# Editing an antibody Fv against a Desulfuromonadia toxin

The site on this toxin from Desulfuromonadia poses a mixed chemical problem. A short strand rich in rings lies among polar loops and acid-bearing helices, so a binder must cover nonpolar surface while finding partners for exposed amides and carboxylates.

Target: MQEFHYFPTPNFAARLSKIEKHDPPGHARILGVIDRLLKNPGDADGWMHGAFQGRLKKYVGRRDYRLIYHWCELCRKEGKKFEDKCGFCQQVQDNSVVFFEIYHKNEANRI

Starting Fv: VH: QVQLQQPGTDLVKPGASVKLSCKASGYTFTSHRMHWVKQRPGQGLEWIGNINPSKGSINQNEKFKNKATLTVDKSSSTAYMHLSSLTSEDSAVYYCAIGGRGLDYWGQGTTLTVSS VL: DIVMTQSQKFMSTSVGDRVSVTCKASQNVAEVVAWYQQKPGQSPKALIYSASRRASGVPDRFTGSGSGTDFTLTISDVQSEDLTEYFCEQNYIAPFTFGGGTKLEIK

Predicted structure:
Amino acid sequence: MQEFHYFPTPNFAARLSKIEKHDPPGHARILGVIDRLLKNPGDADGWMHGAFQGRLKKYVGRRDYRLIYHWCELCRKEGKKFEDKCGFCQQVQDNSVVFFEIYHKNEANRI
Amino acid sequence: QVQLQQPGTDLVKPGASVKLSCKASGYTFTSHRMHWVKQRPGQGLEWIGNINPSKGSINQNEKFKNKATLTVDKSSSTAYMHLSSLTSEDSAVYYCAIGGRGLDYWGQGTTLTVSS
Amino acid sequence: DIVMTQSQKFMSTSVGDRVSVTCKASQNVAEVVAWYQQKPGQSPKALIYSASRRASGVPDRFTGSGSGTDFTLTISDVQSEDLTEYFCEQNYIAPFTFGGGTKLEIK
């Protein structure tokens, strides 16, 4: 079982830090989902629409949170599909999973 | 149990080349990138690069681009680092290591001595 | 290259104390920092990954914290075997880089 390289964007890291302060149990559940996705990034719950269209979504816990991510191996296989939207292509290893956003179910309008 | 076996010492002359080995066991060799790290006496650790054993793709520290070449032999579960044009600056301990979000398993290191 | 700076090369402490080793990154590395312990004549041993998560088998007295550029390894209830050297590492952006190390020694 191959483990992919963890690459949180600055936005993702900032939101993860805020959740740690205000919802420690939710933070622990998010870390568990991150761990699973780093072993199997294809295990998505769906695709994003709107500003993140085509990137992957994963629910956390009882669907309190959603993670928006993609992984560079698939992106590059598809001709660097998200290169202009991601912005990290030159900085990351080919086995990276890029985590773009965490949002709570009550924040869906912000996405 | 994960093991990364490296020869303990190697003594070489300046200007020569050497091929350092790292034999892996206790895990699926192709499931983790193999990292190489240099440590000179009294100095810190320097990341040389890593190699994907399945695909052969390499991420390498530019500092070592013309010094170190990383390869693997999947059939023997062995990673190699070839060091060329050796000088006294290449005398160091060289580690192989694997891991996910940290380097969890390290070889014992090969102490390379380049003597004039 | 991202420079990881451990400003204190040596720190004096006593068994039973609480000590904190610091590490500063030259740019934002999110929480993607690991800490290693190295005893004389041995390979480095992973203690912490992702800034705050303990590696398997690491005692609870080792804790990590930080995000962005400032990171701390804290050892509570220092034991005699902890009087050795510690390195931080960023593994966020290649080339991955290590701090210069901090040696804990007896006061």
């Amino acid at each position: 079982m191959q483990e992919f390289h963890y690459f949180p964007t600055p936005n993702f890291a900032a939101r993860l830090s805020k959740i740690e302060k205000h919802d420690p149990p939710g933070h622990a559940r998010i870390l568990g989902v991150i761990d699973r996705l780093l072993k199997n990034p294809g295990d998505a719950d769906g695709w994003m629409h709107g500003a993140f269209q085509g990137r992957l979504k994963k629910y956390v816990g009882r669907r309190d949170y959603r993670l928006i991510y993609h992984w560079c191996e698939l992106c590059r296989k598809e001709g660097k599909k998200f290169e202009d939207k991601c912005g990290f292509c030159q900085q990351v290893q080919d086995n990276s999973v890029v985590f773009f956003e965490i949002y709570h179910k009550n924040e869906a309008n912000r996405i | 149990q994960v093991q990364l076996q490296q020869p303990g010492t190697d003594l070489v002359k300046p200007g020569a080349s050497v091929k350092l080995s790292c034999k892996a066991s206790g895990y699926t060799f192709t499931s983790h990138r193999m990292h190489w790290v240099k440590q000179r006496p009294g100095q810190g650790l320097e990341w040389i690069g890593n190699i994907n054993p399945s695909k052969g793709s390499i991420n390498q520290n530019e500092k070592f681009k013309n010094k170190a070449t990383l390869t693997v032999d999947k059939s023997s579960s062995t990673a190699y680092m070839h060091l060329s044009s050796l000088t006294s600056e290449d005398s160091a301990v060289y580690y192989c290591a694997i891991g996910g979000r940290g380097l969890d398993y390290w070889g014992q290191g090969t102490t390379l001595t380049v003597s004039s | 290259d991202i420079v990881m700076t451990q400003s204190q090369k040596f720190m004096s402490t006593s068994v039973g104390d609480r000590v904190s080793v610091t590490c500063k990154a030259s740019q934002n590395v999110a929480e993607v920092v690991a800490w290693y312990q190295q005893k004389p004549g041995q390979s480095p041993k992973a203690l912490i990954y992702s800034a705050s998560r303990r590696a398997s088998g690491v005692p609870d007295r080792f804790t990590g914290s930080g995000s962005g550029t400032d990171f701390t390894l804290t050892i509570s209830d220092v034991q005699s075997e902890d009087l050795t050297e510690y390195f931080c590492e960023q593994n966020y952006i290649a080339p991955f880089t290590f701090g210069g190390g901090t040696k804990l020694e007896i006061k």

All structures are models, and whether an edit strengthens, weakens or maintains binding is decided by computation, not measurement. Residues are numbered sequentially along each chain, and the binder's are labelled heavy or light. Each mutant is built on and compared with the incumbent, the best design so far.

In the starting model, the light chain covers the target strand from H5 to P8. Heavy R33, K55 and R101 and light R53 pair with target acids, while both chains meet the loop around target Q93.

## Light E31→D

Shortening this CDR-L1 acid is predicted to be harmless but brings no gain. Like glutamate, aspartate hydrogen-bonds to and packs against target Y6, and it also touches target A13. Elsewhere, heavy R33 loses its salt bridge to target D94. The starting design remains the incumbent.

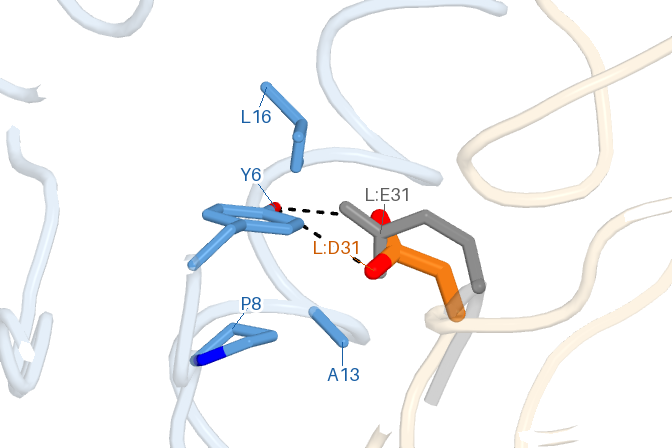
Light E31→D near target Y6, P8, A13 and L16, with the old side chain gray, the new one orange and target residues blue. These views use one predicted model apiece and draw its polar contacts as dashes; the description keeps to bonds found in a majority of the models.

## Light A94→V

This CDR-L3 edit leaves predicted binding about the same. Alanine only grazes target Q91, whereas valine packs against it and forms hydrogen bonds through its backbone. The loss of the salt bridge between heavy R101 and target E3 may offset these gains. The edit is not kept.

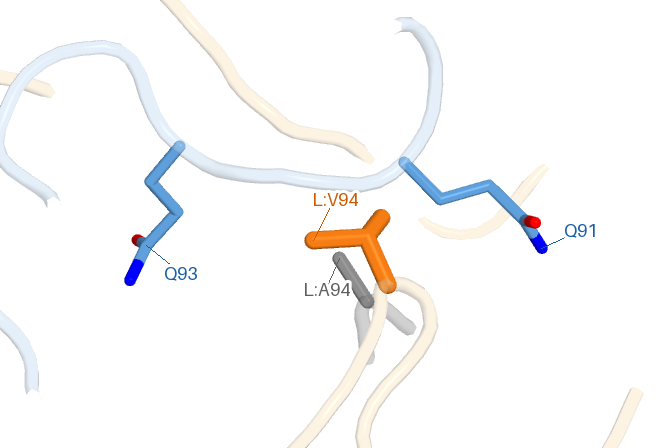
Light A94→V beside target Q91 and Q93.

## Light E31→D, S52→T and F96→Y

Together these edits are expected to help. Light D31 again contacts target Y6 and A13, and light T52 in CDR-L2 just reaches target E20, where serine had no steady partner. In CDR-L3, tyrosine's hydroxyl offers a hydrogen bond to target Q93 in place of phenylalanine's packing. Light N28 gains contact with target P10, while the heavy R33 salt bridge and a backbone hydrogen bond from light N91 to target H5 disappear.

Since light E31→D alone is neutral, the gain presumably involves the other edits, but neither is isolated. All three enter the new incumbent.

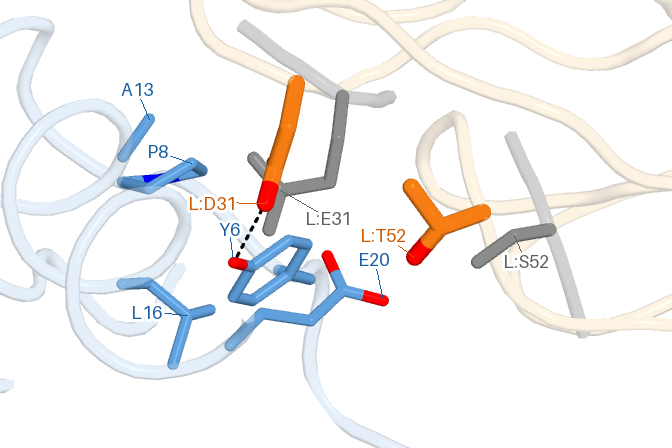
Light E31→D and S52→T with target Y6, P8, A13, L16 and E20.

## Light V32→L

The modelled interface deteriorates sharply with this CDR-L1 edit. Leucine packs on target Y6 and P8 as valine does, but light D31 loses its hydrogen bond to Y6, light N28 leaves target P10, and heavy R101 loses target E3. New contacts with target H5 and N95 do not compensate. The longer side chain may disturb how the loop sits against the strand.

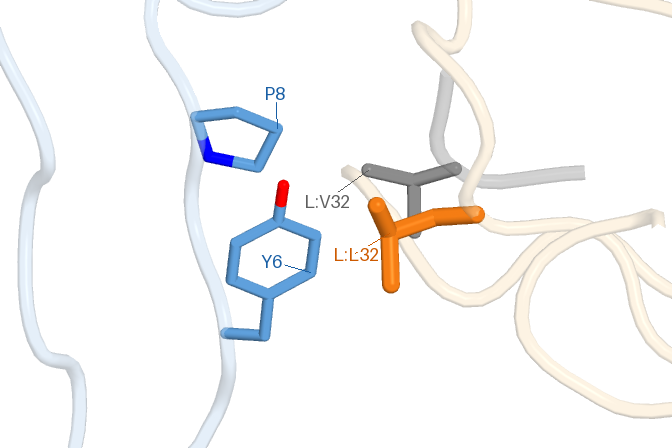
Light V32→L against target Y6 and P8.

## Light D31→F

Phenylalanine here is predicted to bind far worse. No reliable pose emerges, so its contacts cannot be described. Both acids hydrogen-bond to target Y6, which suggests that the position needs an acceptor, lacks room for a ring, or both.

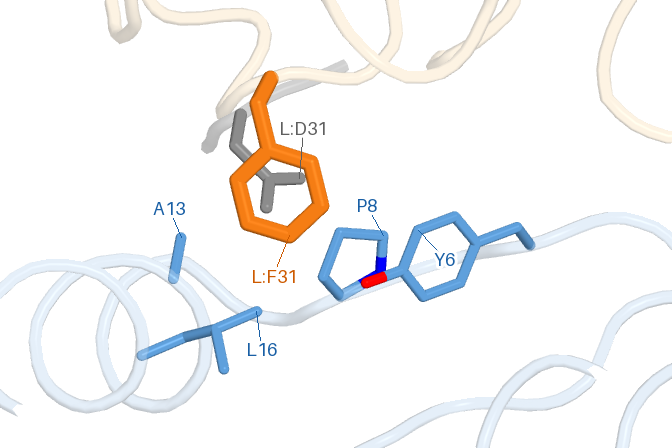
Light D31→F near target Y6, P8, A13 and L16.

## Heavy R101→N

This CDR-H3 mutant is a better predicted binder. Arginine forms salt bridges with target E3 and D35 and packs on Y6 and L38. Asparagine gives up those bridges but hydrogen-bonds to target Q2, H5 and the backbone of Y6, while packing on H5 and Y6. CDR-H1 also engages, with heavy Y27 on target M1 and heavy H32 on target E3 and the backbone of Q2.

A compact amide can both donate and accept hydrogen bonds, and it probably lets the heavy chain settle closer to the target's N-terminus. The mutant becomes the incumbent.

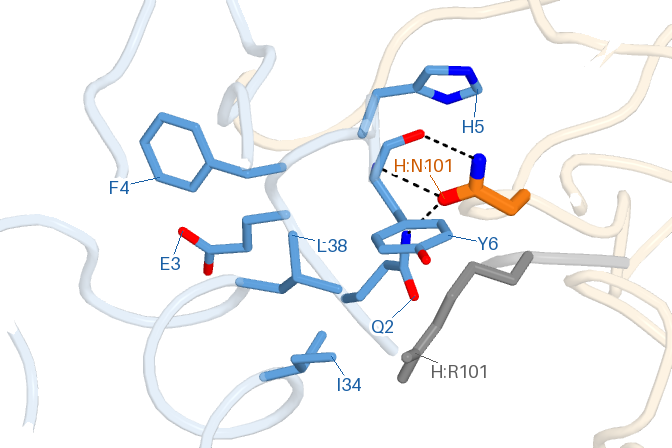
Heavy R101→N among target Q2, E3, F4, H5, Y6, I34 and L38.

## Heavy R33→I and I98→V, light Y96→G

This combination is expected to hurt badly, and the complex cannot be modelled with confidence. In the incumbent, heavy R33 in CDR-H1 packs on target Q93, pairs with D94 and hydrogen-bonds to N95. Heavy I98 in CDR-H3 touches target M1, and light Y96 bonds to Q93. Removing polar partners for the target's Q93 loop from both chains is a plausible cause, though no single edit can be blamed.

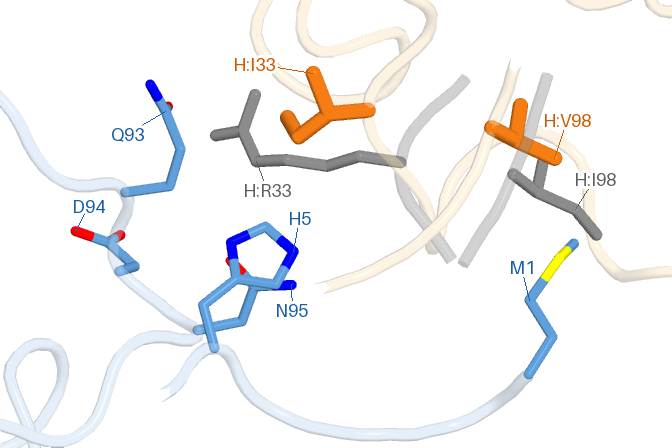
Heavy R33→I and I98→V with target M1, H5, Q93, D94 and N95.

## Heavy S57→D and I98→V, light Y96→N

The result is a much poorer predicted binder. Heavy V98 still packs on target M1, but heavy D57 in CDR-H2 loses serine's hydrogen bond to target D94, and light N96 has no steady partner. Heavy R33 trades its bonds to target D94 and N95 for one to Q93, and heavy K55 switches from target E73 to D94. Repulsion between acids and the shorter reach of asparagine could both contribute.

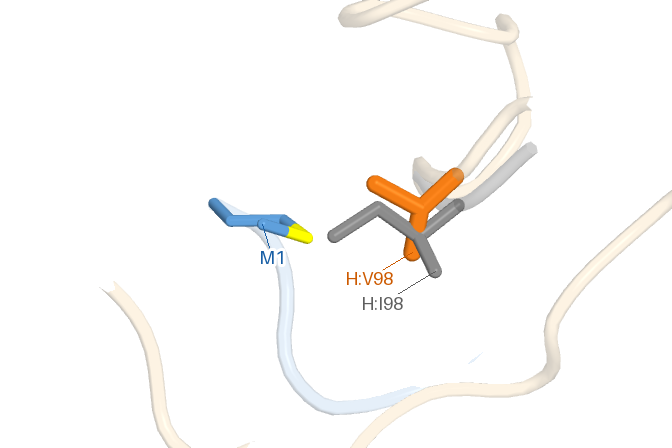
Heavy I98→V beside target M1.

## Heavy Y27→F

Removing this CDR-H1 hydroxyl makes little predicted difference. Either ring packs on target M1, so the contact appears to rest on nonpolar surface. The incumbent keeps its tyrosine.

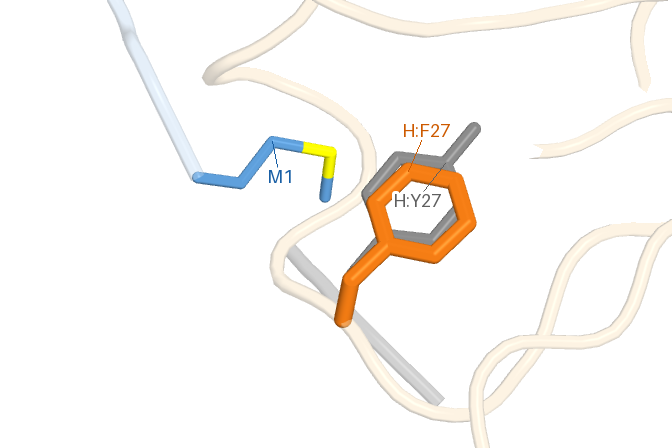
Heavy Y27→F beside target M1.

## Heavy R33→K, S57→R and N101→V

These edits are predicted to be very harmful. The binder shifts, and heavy K33 bonds to the backbone of target E3 instead of holding the Q93 loop. Heavy R57 exchanges serine's bond to target D94 for a salt bridge with E73 and packing on N95. Heavy V101, whose side chain cannot hydrogen-bond, only brushes target Q2, and heavy Y27 and H32 lose their N-terminal contacts. New contacts with target H5 and Q93 do not make up the loss, which cannot be assigned to one edit.

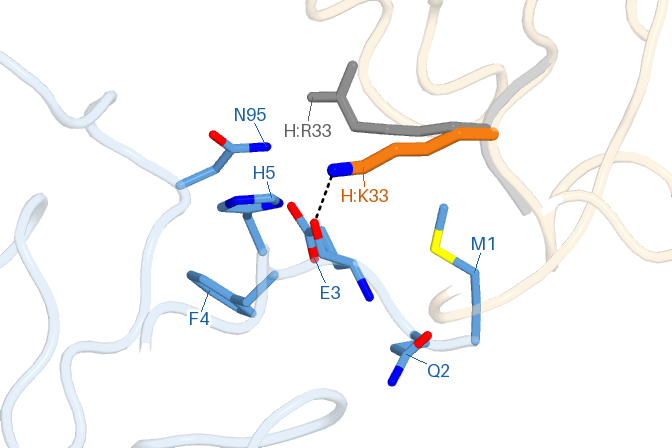
Heavy R33→K with target M1, Q2, E3, F4, H5 and N95, the old binder laid onto the new pose.

## Light V32→I, I93→T and Y96→K

Predicted binding falls steeply, and no dependable pose is found. The edits enlarge the valine against target Y6 and P8, make the CDR-L3 residue that packs on target F7, F88 and Q91 smaller and more polar, and replace the partner of target Q93 with a flexible cation. Their separate effects are unknown.

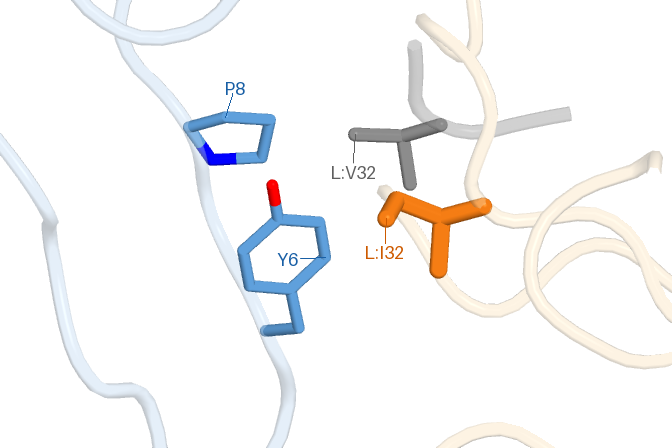
Light V32→I against target Y6 and P8.

## Light Y96→Q

This single edit is predicted to make binding much worse. Glutamine makes only marginal contact with target Q93, and the pose shifts. Heavy R33 loses its contacts with target Q93 and N95, and heavy S57 its bond to target D94. Polarity alone is evidently insufficient: the rigid ring, shared by the original phenylalanine, may help position both chains around this loop.

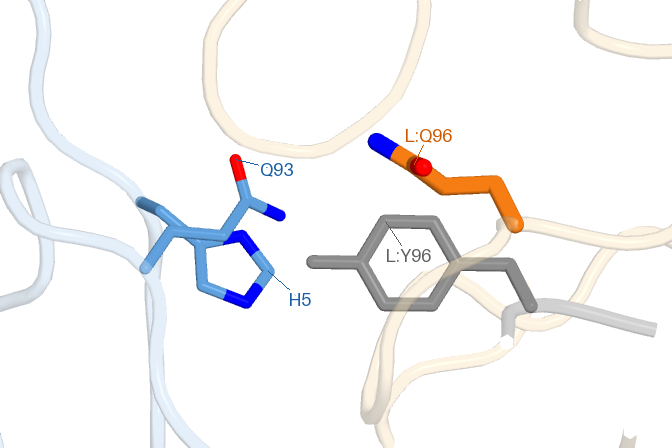
Light Y96→Q near target H5 and Q93.

## Light A94→V on the current incumbent

In this background, the modelled interface improves. Alanine already makes the backbone hydrogen bonds to target Q91, and valine preserves them while adding packing. Light Y96 also gains packing on target Q93. The same edit is neutral in the starting design, so its value seems to depend on the intervening changes. It is carried forward.

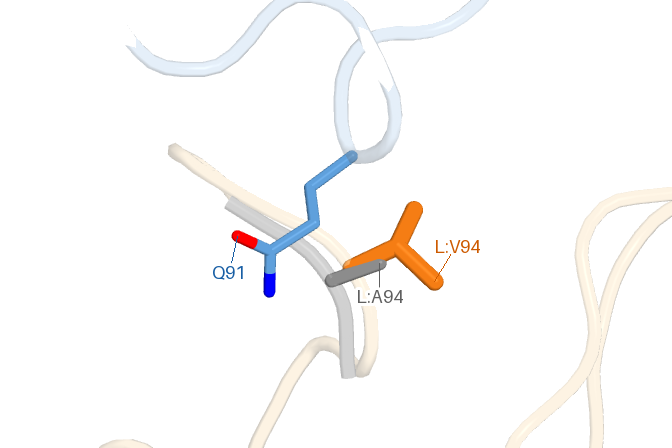
Light A94→V beside target Q91.

## Light Y92→F

This CDR-L3 edit is expected neither to help nor to hurt. Phenylalanine keeps the packing on target F7 and F88 but loses contact with P8, including the hydrogen bond to its backbone. Light Y96 also stops packing on target Q93. The contacts do not explain why these losses cost so little. The incumbent stands.

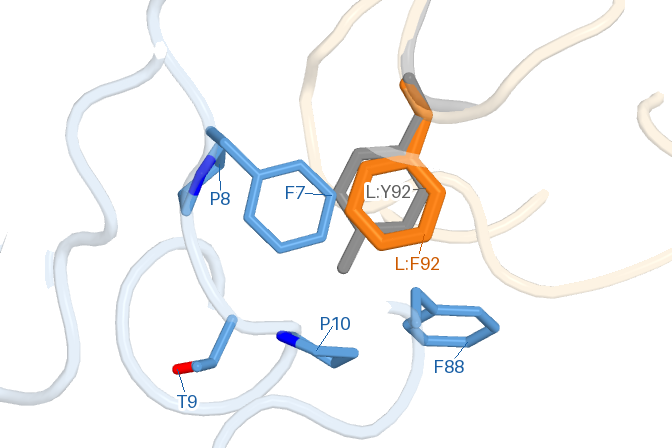
Light Y92→F with target F7, P8, T9, P10 and F88.

## Heavy G100→H, light R53→V and Y96→S

This mutant is predicted to bind far worse. In CDR-H3, where glycine lightly touches target Q2 and H5, histidine bonds to target E3 and packs on E3 and L38, but CDR-H1 loses packing on M1 and E3. Light V53 in CDR-L2 gives up the salt bridge to target D35 and most contact with L31. Light S96 loses target Q93, although heavy N59 and light V94 gain contacts there. Any of the edits could contribute, and none is kept.

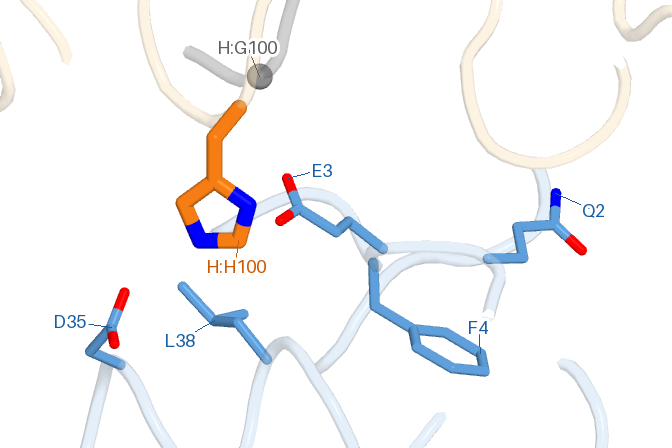
Heavy G100→H among target Q2, E3, F4, D35 and L38.

## The resulting design

The best design carries heavy R101→N and light E31→D, S52→T, A94→V and F96→Y. It has a confidently modelled interface and is a far better predicted binder than the starting Fv.

Final Fv: VH: QVQLQQPGTDLVKPGASVKLSCKASGYTFTSHRMHWVKQRPGQGLEWIGNINPSKGSINQNEKFKNKATLTVDKSSSTAYMHLSSLTSEDSAVYYCAIGGNGLDYWGQGTTLTVSS VL: DIVMTQSQKFMSTSVGDRVSVTCKASQNVADVVAWYQQKPGQSPKALIYSATRRASGVPDRFTGSGSGTDFTLTISDVQSEDLTEYFCEQNYIVPYTFGGGTKLEIK

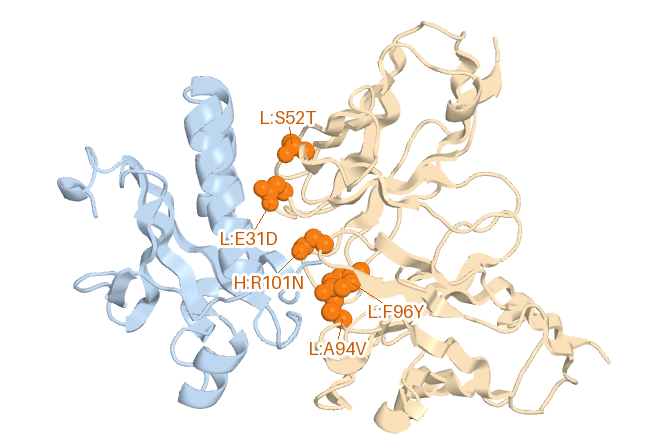
The final complex, with the target pale blue, the binder pale orange and side chains that differ from the start as orange spheres.

## What the target wants from a binder

Along the target's N-terminus and strand, the predictions favor compact side chains: an amide at heavy 101 for Q2, H5 and Y6, an acid at light 31 for Y6, and valine at light 32 against Y6 and P8. Either tyrosine or phenylalanine serves at heavy 27, against target M1, and at light 92, against target F7 and F88.

Around the target's Q93 loop, they favor a ring at light 96, tyrosine in the best design, and valine at light 94 once the other edits are present. Heavy R33 and S57 supply polar partners, light I93 adds packing, and heavy K55 and light R53 pair with target E73 and D35. These five seem worth retaining, although none is edited alone.

The models argue against leucine at light 32, phenylalanine at light 31 and loss of the ring at light 96. They also caution against prizing salt bridges for their own sake, since heavy 101 does better with a short, neutral side chain that hydrogen-bonds to the target.